# Fitting an antibody Fv to a helix-turn-helix protein

This site posed a mixed chemical problem: exposed hydrophobic side chains lay among serines and charged residues, so a binder had to cover the greasy patches without stranding polar groups. The target was a helix-turn-helix domain-containing protein from Gammaproteobacteria. All structures and binding effects here were computed, not measured, and may be mistaken.

Target sequence: MKLDLKGKISKISSQAALASRLGCKQQTVSLWMKSSVPANNVLDLCAALEWQITPHEVRPDLYPNKNDGVPDFLRKNRQNEA

Starting Fv: VH: QVQLQHSGGGLEQPGGSLRISCAASGFDVSYFFMSWVRQAPGKGLQWVSTINGPRDLTHYADSVRGRFTVSRDTSKNMVYLQMNSLRVEDTALYYCVKGLVFNSFWGQGTLVTVSS VL: DIQMTQSPATLSVSPGETVTLSCRASQSVGFFAAWYRHKAGQAPMILVSGGSKLASGAPARFSGSGYGTEFTLTITSLQSEDFAVYYCLQNLKRPYTFGQGTKVEVK

The two are predicted to dock like this:
Amino acid sequence: MKLDLKGKISKISSQAALASRLGCKQQTVSLWMKSSVPANNVLDLCAALEWQITPHEVRPDLYPNKNDGVPDFLRKNRQNEA
Amino acid sequence: QVQLQHSGGGLEQPGGSLRISCAASGFDVSYFFMSWVRQAPGKGLQWVSTINGPRDLTHYADSVRGRFTVSRDTSKNMVYLQMNSLRVEDTALYYCVKGLVFNSFWGQGTLVTVSS
Amino acid sequence: DIQMTQSPATLSVSPGETVTLSCRASQSVGFFAAWYRHKAGQAPMILVSGGSKLASGAPARFSGSGYGTEFTLTITSLQSEDFAVYYCLQNLKRPYTFGQGTKVEVK
């Protein structure tokens, strides 16, 4: 599996900008892209990117279904088209 | 349905204090950027402050830093702006905003007037 | 600070026309840009998010494009409610900044 997370995030934000939105050092974000995002930080990362990336996309091992960890408000809006 | 209900605006003297509030419904304020944006009479839109994410990370425009404090009460789904040391240039219509760039929603605003 | 520069400042057009508004960021903002319509006496309404995505609830006659530093808003077949002020915004880097606005007025 390719490094899809790093590529997806780079289309949304630089690592420096993401770190600023999270309140952490750019080095911390860089390490996450080389290894993995800690479980405790998955939802923080998604919120910092205004839910343009899902918990499933960040950690599919922890959020195996596409809508796992996504706020109910966002899920209902997507599925309400007849 | 997303709704943002404003309260707490009014008239103050320079140097005074005022707290304005925003009651949110239809979403949980803890998952989104919540921002205050203001428009002075005859001017454009100006970002004032943001409270972000589950960790209550706060940020301010330079013109209000040290005088204004943004906060929230997630149990009541409320966002607040405490405005201290008010100046005439703080006179504006203040909007509470969910998000800014993605899935943004704006309240109708509350007027704050600062004059002698 | 990232400056958002809109053009034109004012646009005089007739109902039914197609117009394109521009916004230039002084440095790249990636996808962290949006377009708003602001009618007097009403809250601003988001039209385009993420540079190009039509916002939920925005009329289909609006479309946006852009990434990085150059953003456009296109309004096809202008309606009466479209005579308003339009703002672009970036929220990638603090301070978050709006453009100065483009006033679209009836000819």
């Amino acid at each position: 599996m390719k490094l899809d997370l790093k590529g997806k995030i780079s289309k949304i934000s630089s690592q420096a900008a993401l770190a600023s939105r999270l309140g952490c050092k750019q080095q911390t974000v860089s390490l996450w892209m080389k290894s993995s995002v800690p479980a405790n930080n998955v939802l923080d990362l998604c919120a910092a990117l205004e839910w343009q990336i899902t918990p499933h996309e960040v950690r599919p091992d922890l959020y195996p279904n596409k809508n796992d960890g996504v706020p109910d408000f966002l899920r209902k809006n997507r599925q309400n088209e007849a | 349905q997303v709704q943002l209900q404003h309260s707490g605006g009014g008239l103050e003297q320079p140097g005074g204090s005022l707290r304005i509030s925003c009651a949110a419904s239809g979403f949980d304020v803890s998952y989104f950027f919540m921002s205050w944006v203001r428009q002075a009479p005859g001017k454009g839109l100006q970002w004032v402050s943001t409270i972000n994410g589950p960790r209550d990370l706060t940020h301010y425009a330079d013109s209000v830093r040290g005088r204004f404090t943004v906060s929230r009460d997630t149990s009541k789904n409320m966002v607040y702006l405490q405005m201290n040391s008010l100046r005439v240039e703080d006179t504006a219509l203040y909007y509470c905003v969910k998000g800014l760039v993605f899935n943004s929603f704006w309240g109708q605003g509350t007027l704050v007037t600062v004059s002698s | 600070d990232i400056q958002m520069t809109q053009s034109p400042a004012t646009l005089s057009v007739s109902p039914g026309e197609t117009v394109t508004l521009s916004c230039r960021a002084s440095q790249s903002v990636g996808f962290f840009a949006a377009w708003y319509r602001h009618k007097a006496g009403q809250a601003p309404m988001i039209l385009v998010s993420g540079g190009s995505k039509l916002a939920s609830g925005a009329p289909a006659r609006f479309s946006g494009s852009g990434y990085g530093t150059e953003f456009t808003l296109t309004i096809t077949s202008l309606q009466s409610e479209d005579f308003a002020v339009y703002y672009c915004l970036q929220n990638l880097k603090r301070p978050y900044t709006f453009g100065q606005g483009t006033k679209v007025e009836v000819k």

HC and LC mark the antibody's heavy and light chains, each numbered sequentially. Every mutant was built from and compared with the template, meaning the best design up to that point.

## The aromatic contacts and the CDR3 loops

With LC F31H introduced, the predicted affinity for the target fell. In LC CDR1, the phenylalanine had rested against target K11 and I12, whereas the mutant had no reliable docked pose. A smaller, more polar ring may have covered that isoleucine less well.

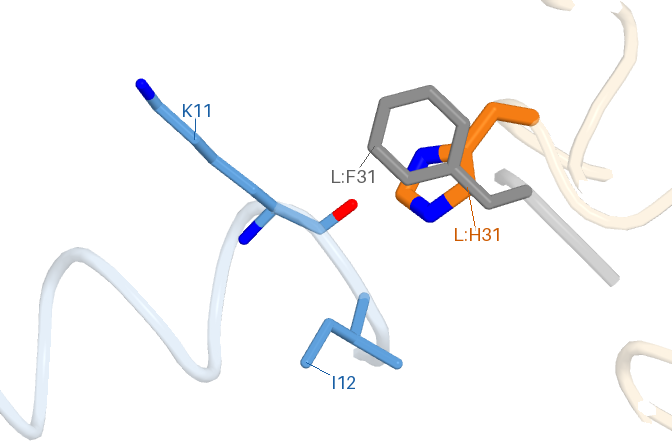
LC F31H, overlaid on the template's pose near target K11 and I12, with the old side chain gray, the new one orange and target residues blue. These views use one predicted model apiece and draw its polar contacts as dashes; some don't hold up in repeat predictions, and the text doesn't count them.

If tested, HC Y31T with HC F102I should come out behind the template. Y31 had touched target W51 and P71 and hydrogen-bonded to W51 through its backbone, while F102 lay against target E50 and Q52. The mutant could not be placed with confidence. Both swaps traded broad rings for short branched side chains, and either could have been responsible.

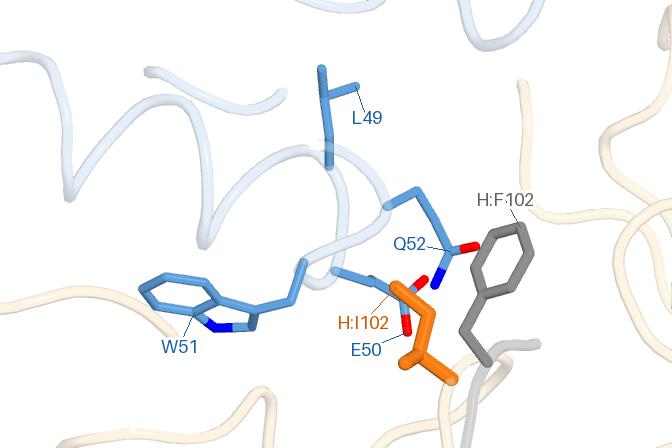
HC F102I on the template's pose, with target L49, E50, W51 and Q52.

HC G99D plus LC L92D weakened predicted binding and left the pose uncertain. G99 had only grazed target E50, and L92 had leaned on target A17. Carboxylates beside a glutamate and an alanine's methyl group were both plausible liabilities.

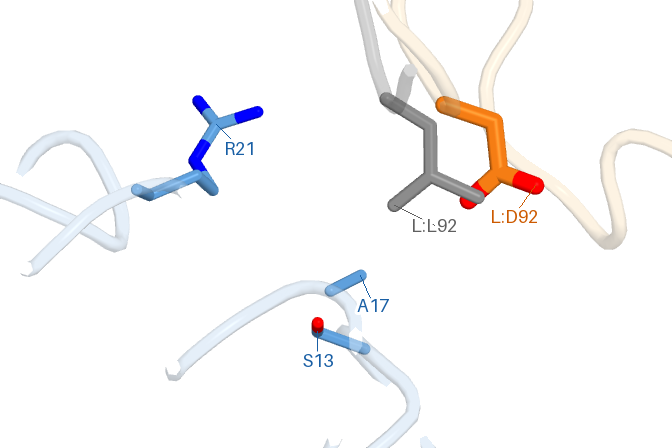
LC L92D on the template's pose, near target S13, A17 and R21.

HC F32H with HC G99R appeared detrimental to binding in the model. F32 had nestled against target W51 and L74, a hydrophobic patch that histidine might suit less well. Arginine could in principle have paired with target E50, but no dependable complex emerged. Room may have mattered more than charge at this glycine, though neither swap was isolated.

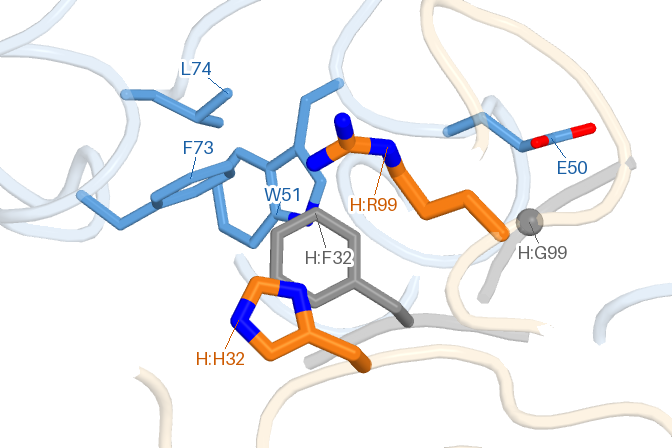
HC F32H and G99R on the template's pose, with target E50, W51, F73 and L74.

The predicted verdict on HC F33L with LC F31Y was that binding worsened. HC F33 had spanned target R21, A48 and E50, and LC F31 had covered target K11 and I12. One swap removed a ring and the other added a hydroxyl, but without a trustworthy pose I could not separate their effects.

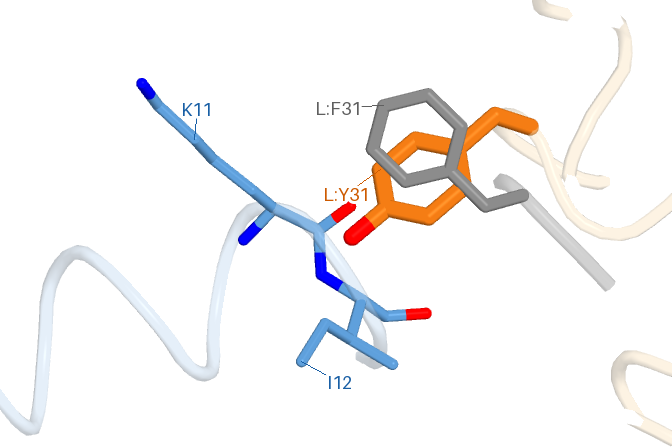
LC F31Y on the template's pose, beside target K11 and I12.

## HC CDR1 and the target's helices

The way I saw it, HC F27L with HC F32W was a predicted loss for binding. F27 had met target F73 ring to ring, and F32 had sat against target W51 and L74. Both replacements stayed hydrophobic, yet the docking became uncertain, suggesting that shape mattered at one position or both.

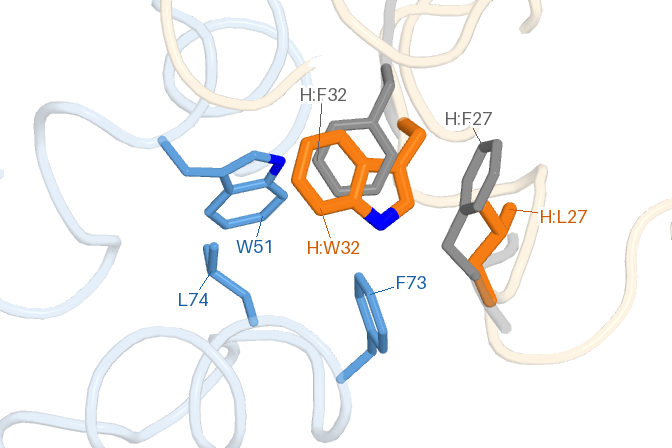
HC F32W and F27L, with target W51, F73 and L74.

With HC F33L introduced alone, computed affinity dropped, again without a convincing pose. This swap was therefore unfavorable even without LC F31Y. A flat ring probably covered target A48 and the aliphatic stems of target R21 and E50 better than leucine could.

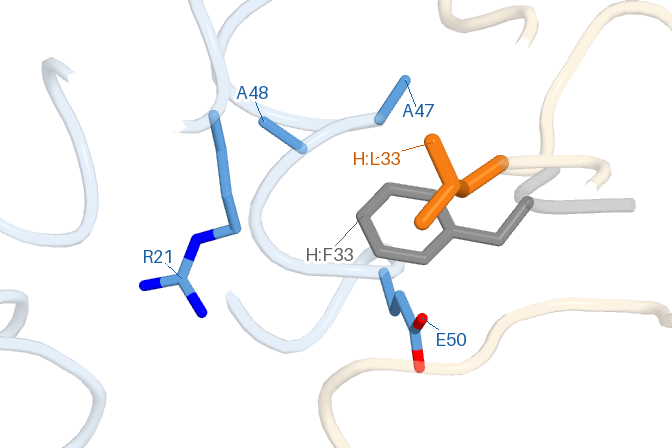
HC F33L, with target R21, A47, A48 and E50.

## The stretch from target S10 to R21

HC G99R with LC F32N would be expected to trail the template in a binding test. LC F32 had contacted target I12, S13 and R21, and HC G99 had skimmed target E50. The mutant's placement was unresolved. Since G99R had appeared in another unfavorable pair, this said little about asparagine itself.

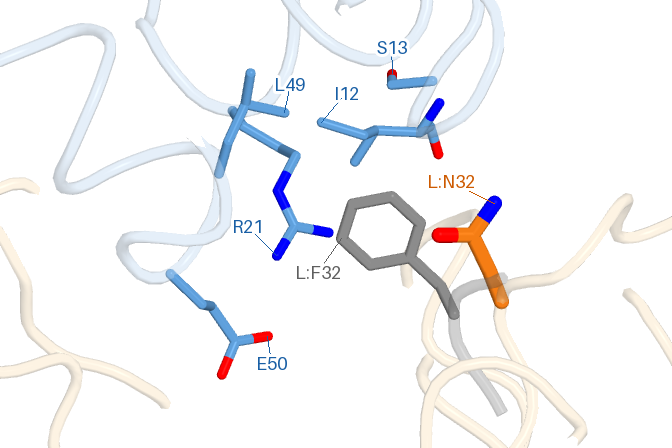
LC F32N on the template's pose, with target I12, S13, R21, L49 and E50.

HC F102A plus LC R94F weakened modelled binding. The swaps removed the ring beside target E50 and Q52 and the side chain that had hydrogen-bonded to target S20. Either loss might explain why no credible pose was found.

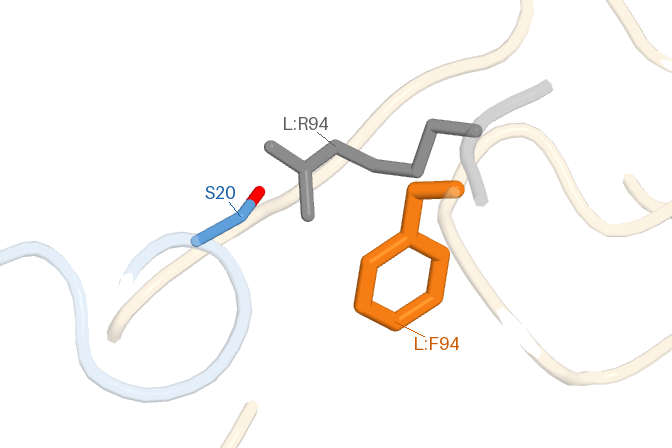
LC R94F on the template's pose, beside target S20.

LC F32D appeared greatly beneficial to predicted binding and became the new template. Where phenylalanine had pressed against target I12, S13 and R21, aspartate hydrogen-bonded to both the backbone and side chain of target S14 and touched target A17. A short carboxylate can accept hydrogen bonds from a backbone NH and a serine hydroxyl, which likely suited this spot just before a helix.

The wider interface shifted too. HC N52 gained hydrogen bonds to the backbone of target D44 and A48 and settled against A48. Meanwhile, HC K98 left target F73, LC F31 left target K11, and LC N91 lost its backbone bond to target R21. The benefit may thus have come partly from reseating the whole Fv.

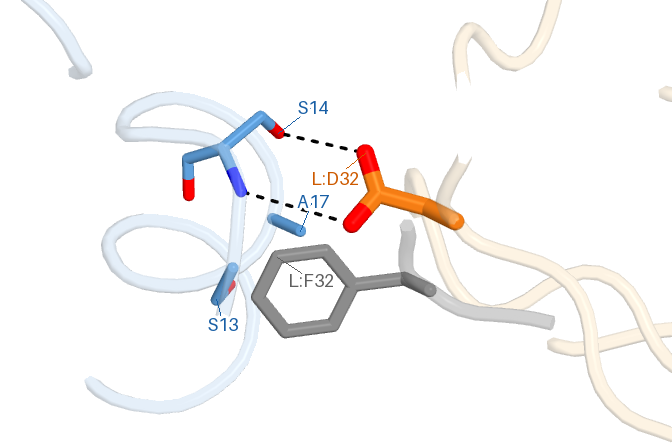
LC F32D near target S13, S14 and A17, with the old binder overlaid on the new pose.

For LC K53S with LC L92Y, the computed verdict was poorer binding. K53, in LC CDR2, had hydrogen-bonded to the backbone of target K11, while serine made no lasting contact, presumably for lack of reach. Tyrosine met target A16 instead of leucine's partner, A17. Either change could have carried the cost.

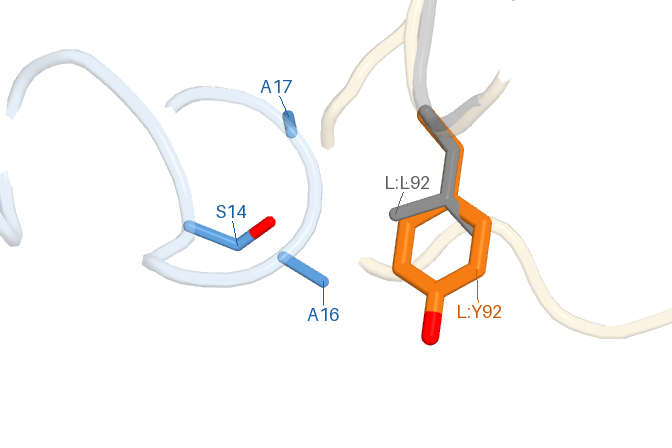
LC L92Y, with target S14, A16 and A17.

As I read the prediction, LC F31N with LC R94S was a loss for binding. F31 had covered target I12 and S13, but asparagine merely brushed target S10 and S14. Serine kept only a faint contact with target S20 in place of arginine's hydrogen bonds. HC N52 also traded its hold on target D44 and A48 for a bond to target R21's backbone. New contacts from HC D28 and Y31 to target F73 apparently did not compensate.

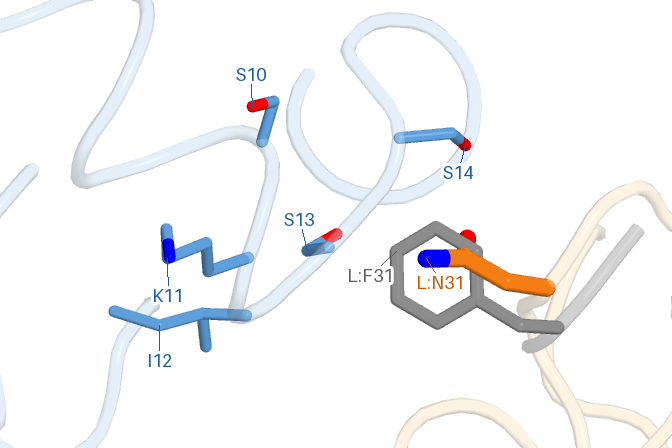
LC F31N, with target S10, K11, I12, S13 and S14.

## The heavy-chain loops around target E50 and D44

With HC D28P and HC F102Y introduced, predicted affinity rose, and both swaps joined LC F32D in the template. D28 had lacked a stable partner, whereas proline rested on target P71. In the preceding template, F102 already lay among target I12, R21, L49, E50 and Q52, with a backbone bond to E50. Tyrosine kept all that and added hydrogen bonds to target S13, R21 and the I12 backbone. HC R55 also reached target N40. The hydroxyl looked well matched to this partly polar pocket, but neither swap could take sole credit.

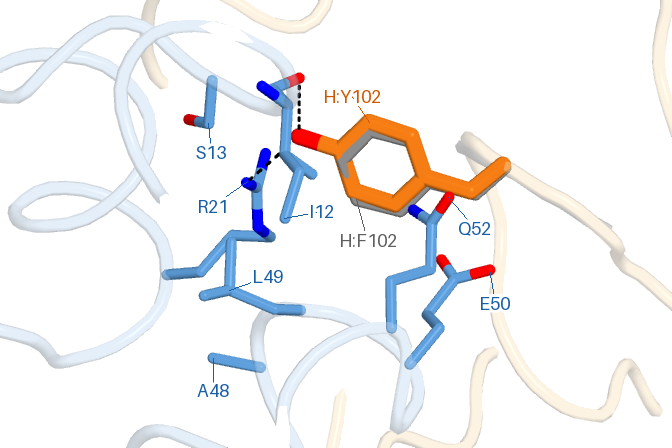
HC F102Y, with target I12, S13, R21, A48, L49, E50 and Q52.

If tested, HC Y102L should bind less well than the template. Leucine still touched target I12, L49 and E50, but lost tyrosine's hydrogen bonds and its contacts with target R21 and Q52. HC L100 and V101 lost their backbone bonds to target E50, and LC F31 slipped off target I12. I inferred that the ring helped hold the surrounding loop in place.

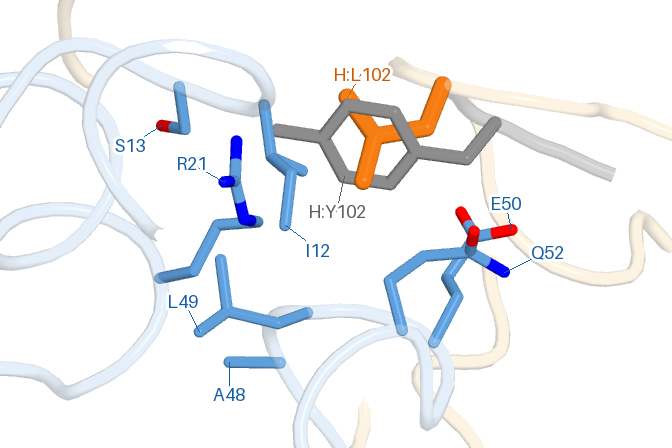
HC Y102L, with target I12, S13, R21, A48, L49, E50 and Q52.

HC P54S weakened predicted binding. In HC CDR2, proline had fitted against target L43 and D44, whereas serine hydrogen-bonded to D44 through its backbone and side chain. HC N52 lost its bond to target D44 and its packing against A48, bonding to target R21's backbone instead, and HC R55 left target N40. LC L92 and R94 gained contacts with target A17 and S20, respectively. Proline's rigidity and nonpolar surface were probably worth more than these additions.

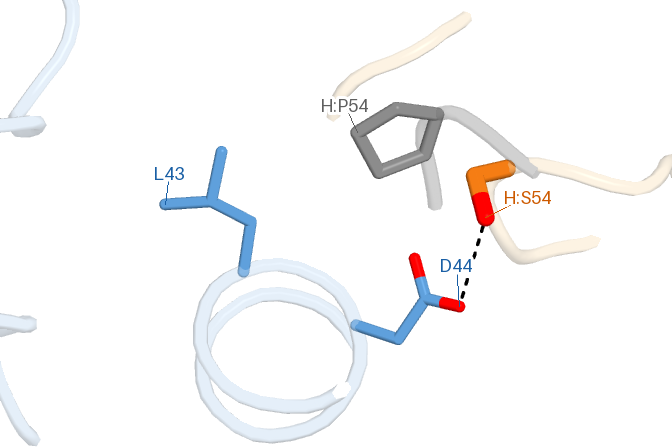
HC P54S, with target L43 and D44.

## The whole interface

The best design carried LC F32D, HC D28P and HC F102Y. It was predicted to bind far better than the starting Fv, with a confidently modelled interface.

Final Fv: VH: QVQLQHSGGGLEQPGGSLRISCAASGFPVSYFFMSWVRQAPGKGLQWVSTINGPRDLTHYADSVRGRFTVSRDTSKNMVYLQMNSLRVEDTALYYCVKGLVYNSFWGQGTLVTVSS VL: DIQMTQSPATLSVSPGETVTLSCRASQSVGFDAAWYRHKAGQAPMILVSGGSKLASGAPARFSGSGYGTEFTLTITSLQSEDFAVYYCLQNLKRPYTFGQGTKVEVK

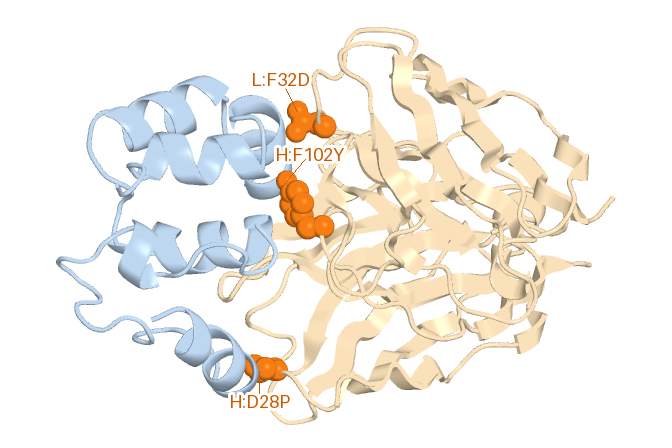
The final complex, with the target pale blue, the binder pale orange and the side chains that differ from the start as orange spheres.

The predictions favored a short hydrogen-bond acceptor, aspartate, at LC 32 facing target S14, and an aromatic at HC 102, with tyrosine bridging target I12, S13, R21 and E50. Backbone bonds from HC CDR3 held target E50, while HC N52, P54 and R55 gripped the helix around target D44, with R55 supplying a salt bridge.

Phenylalanine was preferred at LC 31 and HC 33, over target I12 and R21 respectively. HC F27, P28, Y31 and F32 covered the hydrophobic patch of target W51, P71, F73 and L74, and LC R94 bonded to target S20, although the evidence for these came from paired swaps.

The clearest things to avoid were histidine at LC 31, leucine at HC 33 or 102, and serine at HC 54. Charged residues at HC 99 were also suspect, but were never tried alone. Overall, the models favored new hydrogen bonds where the neighboring packing stayed intact or was replaced by other good contacts.